Editing a nanobody against ribosomal protein bL25

The target is bL25, a protein of the bacterial large ribosomal subunit: MATNLTVEKRNTEKRSFLTELRNKGHVPANLYGYGTESVALSVDEPEFVKAYREVGKNGVLKLKVDGKDYSVMVQEMQIHPLKNAVTHIDFIAIDLNKETEAEVPVVLTGDSAGVKEGGILQRVHATVNVKALPSDFPEQLEASVEHLNIGDSLYVKDLPTGSKYEILHEEDEVIASVTPPKLQDEETDPETEEADEAGDAPESSESVADDSQEGQGEEK

The starting binder is a nanobody (VHH): QVQLVESGGGLVQAGGSLRLSCAVSGRTFSVKALGWFRQAPGKEREFVATIYRTLGATLYADSVKGRFTISRDTAKNMVFLQMNSLKIEDTALYYCAVGDSNSYELMKREEGYLYWGQGTQVTVSS

The site lies mostly on target strands, where Y32, M73 and I92 offer nonpolar surface alongside polar Q75 and acidic D90, E101 and E103. The nanobody meets it through CDR2, with further contacts from CDR1, CDR3 and the framework. Numbering runs sequentially along each chain and follows no antibody scheme. Every structure here, like every gain, loss and tie, is a computational estimate rather than a measurement. Each trial edits the best design so far, called the parent.

What does A to L at position 57 of the binder, in CDR2, do?

Prediction: Predicted affinity falls sharply, and the edit is dropped. A57 rests against target Y32 and I92, whereas the leucine variant cannot be placed reliably on the target. The larger side chain may be crowded in these surroundings.

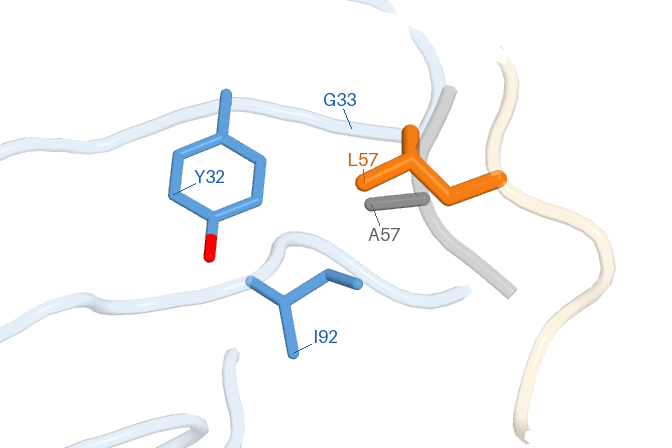
A to L at position 57, with the old side chain gray, the new one orange, and target Y32, G33 and I92 blue. In every panel, a dashed line is a polar contact in that particular model; the text counts only contacts that most of the models share.

How does F to Y at position 29, in CDR1, fare?

Prediction: The variant is less likely to bind, by the model, so F29 stays. Its ring lies against target H125, H169 and E173. Tyrosine adds a hydroxyl that may be awkward to bury there, but its binding geometry is too uncertain to confirm this.

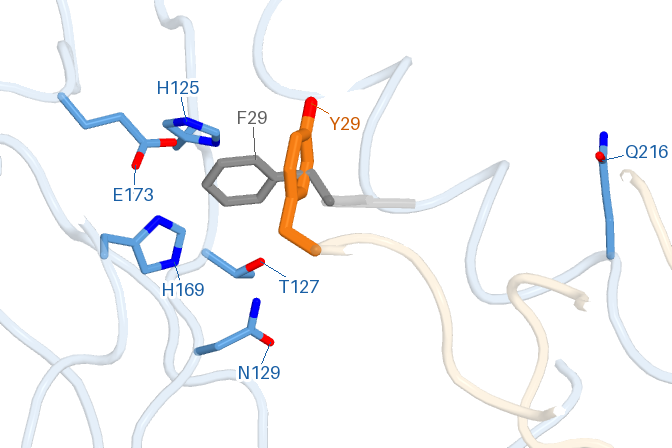
F to Y at position 29, with target residues including H125, H169 and E173.

What follows from T to R at position 54, in CDR2?

Prediction: Predicted affinity rises, and this becomes the parent. Threonine hydrogen-bonds to target Q75 and touches E101 and A102. Arginine still bonds to Q75, lies against it, and adds hydrogen bonds to target N58 and the backbone of K57 and V74. Its reach and multiple donor groups probably explain the gain, which comes even though binder Y52 loses its hydrogen bond to target Y32.

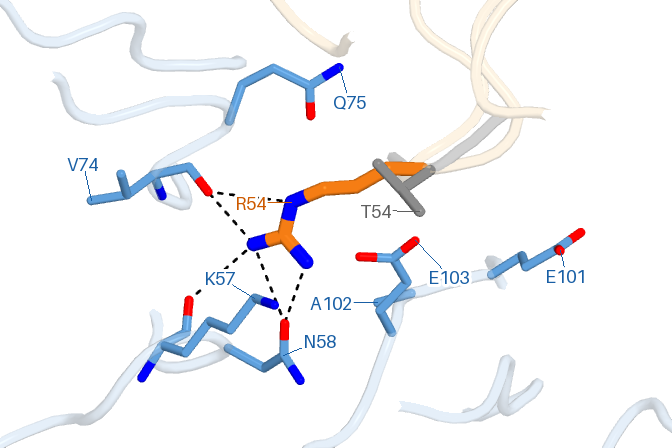
T to R at position 54, with target residues including K57, N58, V74 and Q75.

What if R to L at position 27, in CDR1, is paired with L to A at position 55, in CDR2?

Prediction: The pair comes out far behind in the prediction, and neither edit is kept. R27 has no stable target contact, while L55 sits against target M73, I92 and T100 and forms a backbone hydrogen bond with E101. Lost nonpolar contact is a plausible cause, but the variant yields no dependable structure and the edits are not tested separately.

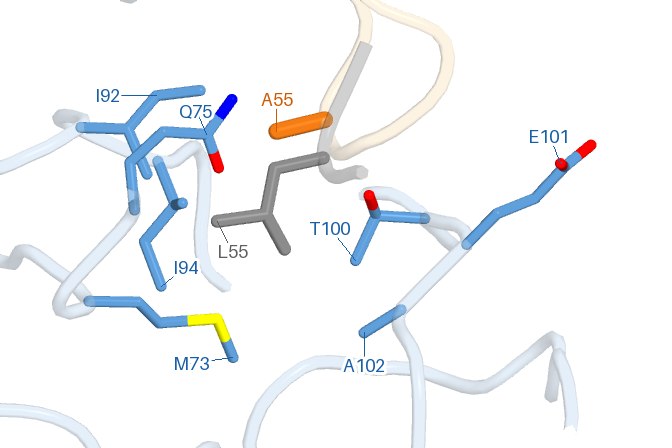
L to A at position 55, with target residues including M73, I92, T100 and E101.

What is the effect of Y to F at position 52, in CDR2?

Prediction: This is a predicted gain, and F52 is carried forward. In the parent, Y52 only grazes target Y32 and Q75, and phenylalanine grazes Q75 alone. Removing a hydroxyl that no longer bonds to the target may lower the cost of shedding water. The contacts do not settle it: binder Y104 gains contact with target Q75, but R54 loses a hydrogen bond to that residue.

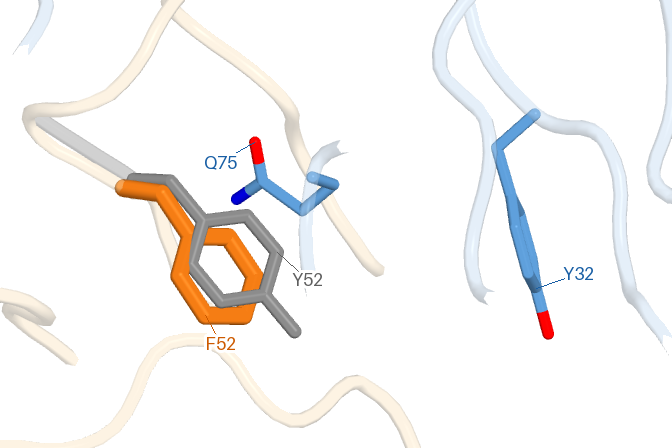
Y to F at position 52, with target Y32 and Q75.

How does S to N at position 103, in CDR3, compare?

Prediction: Predicted affinity is essentially unchanged, and the parent stands. Serine brushes target E76, Q78 and D90, and asparagine brushes E76 and Q78. Neither polar side chain seems to contribute much here.

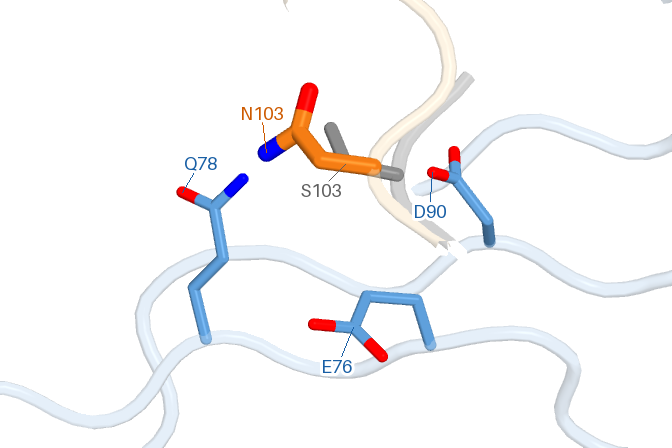
S to N at position 103, with target E76, Q78 and D90.

What happens in CDR2 with R to K at position 53 and R to F at position 54 together?

Prediction: The variant is far less likely to bind, by the model, and both arginines stay. R53 forms a salt bridge with target E101 and touches N129, while R54 hydrogen-bonds to target K57, N58 and V74. No trustworthy complex emerges after the edits. Lysine keeps the charge with less reach, and a phenyl ring cannot donate those hydrogen bonds, so either edit could contribute.

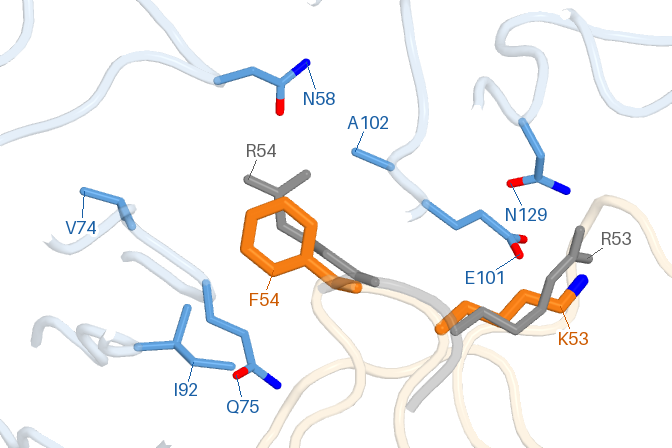
R to K at position 53 and R to F at position 54, with target residues including N58, V74, E101 and N129.

What about R to L at position 54 alone?

Prediction: Predicted affinity is much lower, and R54 remains. The leucine variant finds no settled position on the target, and its side chain cannot replace the bonds to target K57, N58 and V74. With the threonine result, this suggests that the position needs both length and hydrogen-bond donors.

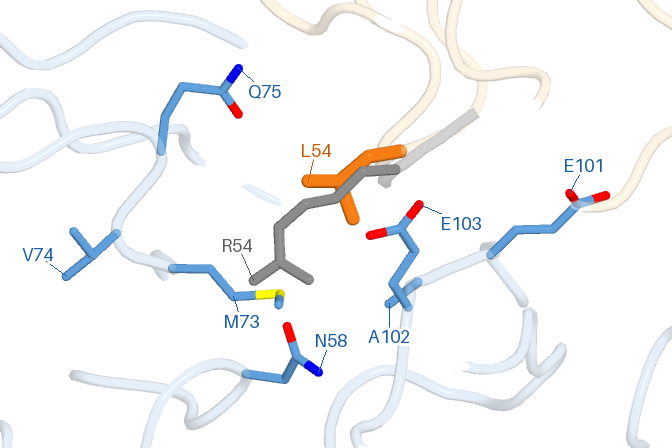
R to L at position 54, with target residues including N58, V74 and Q75.

What does L to F at position 55 bring?

Prediction: The variant comes out ahead in the prediction and becomes the parent. Phenylalanine keeps leucine's contacts with target M73, I92 and T100, preserves the backbone bond with E101, and also reaches A102. The broad ring probably fills this largely nonpolar patch better. Next door, binder R54 gains a hydrogen bond to the backbone of target Q75, although it also comes near the like charge of K57.

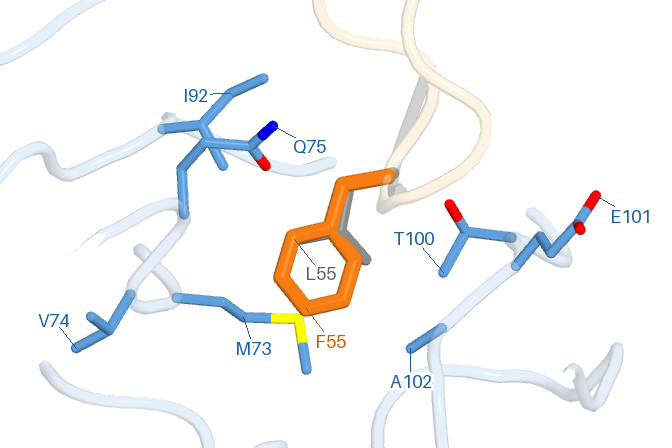
L to F at position 55, with target residues including M73, I92, T100 and A102.

How does A to L at position 57 fare on this parent?

Prediction: It is a predicted loss, and alanine stays. A57 now only skims target Q75 and I92, while leucine presses against both and against Y32. The added contact does not explain the loss, though crowding among neighbouring side chains is possible.

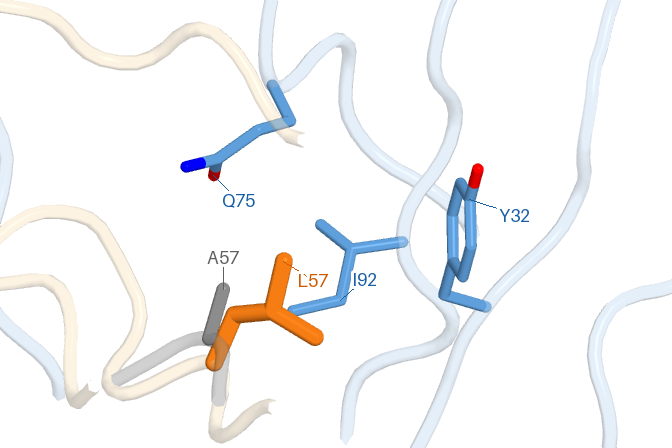
A to L at position 57, with target Y32, Q75 and I92.

What comes of R to V at position 53?

Prediction: Predicted affinity falls steeply, so R53 is retained. Short, uncharged valine gives up the salt bridge to target E101 and hardly reaches E101 or N129. Target E103 also loses its salt bridge with binder R54 and its hydrogen bond with binder N102. R53 therefore appears to support a wider polar network on this acidic stretch.

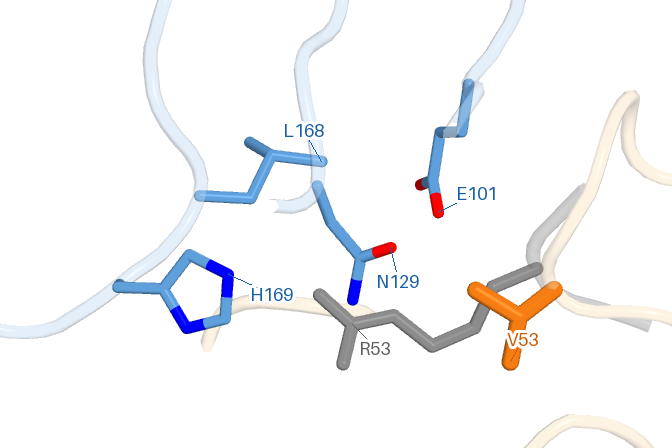
R to V at position 53, with target E101, N129, L168 and H169.

What does E to G at position 111, in CDR3, do?

Prediction: The variant comes out about level in the prediction, and the parent is unchanged. Neither residue holds a lasting contact with the target, which may be why removing the charge matters so little.

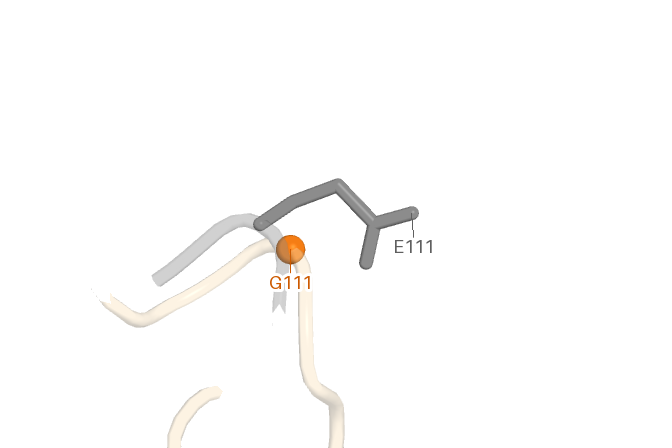
E to G at position 111, with no target residue near enough to draw.

What if A to L at position 57 is combined with Y to A at position 104, in CDR3?

Prediction: Predicted affinity is higher, and both edits are carried forward. L57 again replaces alanine's light contacts with closer ones to target Y32, Q75 and I92. Y104 lies against target Y32, Q75 and D90, whereas A104 keeps the Y32 contact and hydrogen-bonds to D90 through its backbone. Leucine alone is a predicted loss on this same parent, so trimming position 104 helps when L57 is present, perhaps because two bulky residues otherwise compete around Y32 and Q75. Whether A104 would help without L57 is untested.

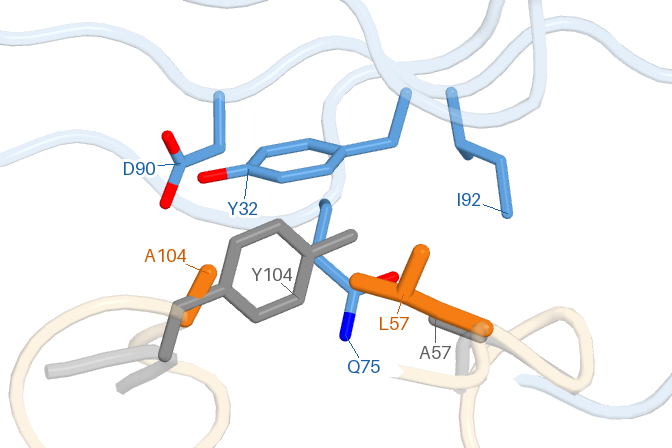
A to L at position 57 and Y to A at position 104, with target Y32, Q75, D90 and I92.

How does F to M at position 55 compare?

Prediction: The result is a large predicted loss, and F55 stays. Methionine keeps the contacts with target M73, I92 and T100 and the backbone bond with E101, but trades A102 for I94. Binder R53 and R54 also lose some of their contact with target E101 and Q75, respectively, and a new salt bridge from binder K32 to target E103 does not compensate. A rigid ring may position this loop better than a flexible chain does.

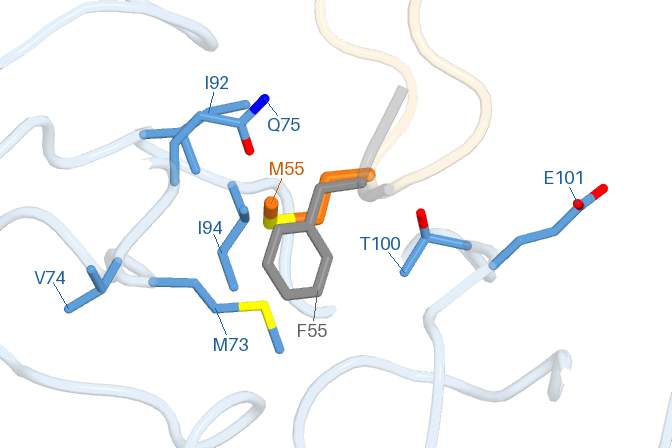
F to M at position 55, with target residues including M73, I92, I94 and T100.

The best design carries F52, R54, F55, L57 and A104, and its predicted affinity is far higher than that of the start: QVQLVESGGGLVQAGGSLRLSCAVSGRTFSVKALGWFRQAPGKEREFVATIFRRFGLTLYADSVKGRFTISRDTAKNMVFLQMNSLKIEDTALYYCAVGDSNSAELMKREEGYLYWGQGTQVTVSS

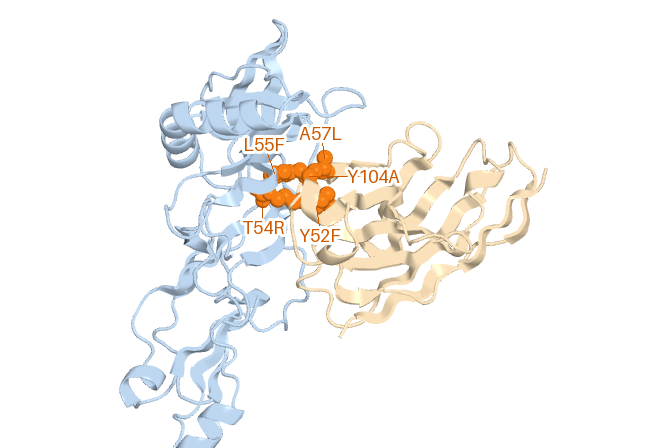
The whole final complex, with the target pale blue, the binder pale orange and the side chains that differ from the start as orange spheres.

What does this target want from a binder?

The predictions favor an interface carried by CDR2. They favor arginine at position 53 to pair with target E101, arginine at 54 to reach target N58, E103 and nearby backbone, and phenylalanine at 55 to cover target M73, I92, T100 and A102. Phenylalanine is also preferred to tyrosine at binder positions 29 and 52, and leucine at 57 is favored in combination with alanine at 104. Positions 103 and 111 tolerate the edits tried.

The predictions argue against nonpolar replacements for the two arginines, methionine at 55, and leucine at 57 while tyrosine occupies 104. Extra contact alone does not ensure a predicted gain, since a side chain apparently has to suit its neighbours in the binder as well as the target.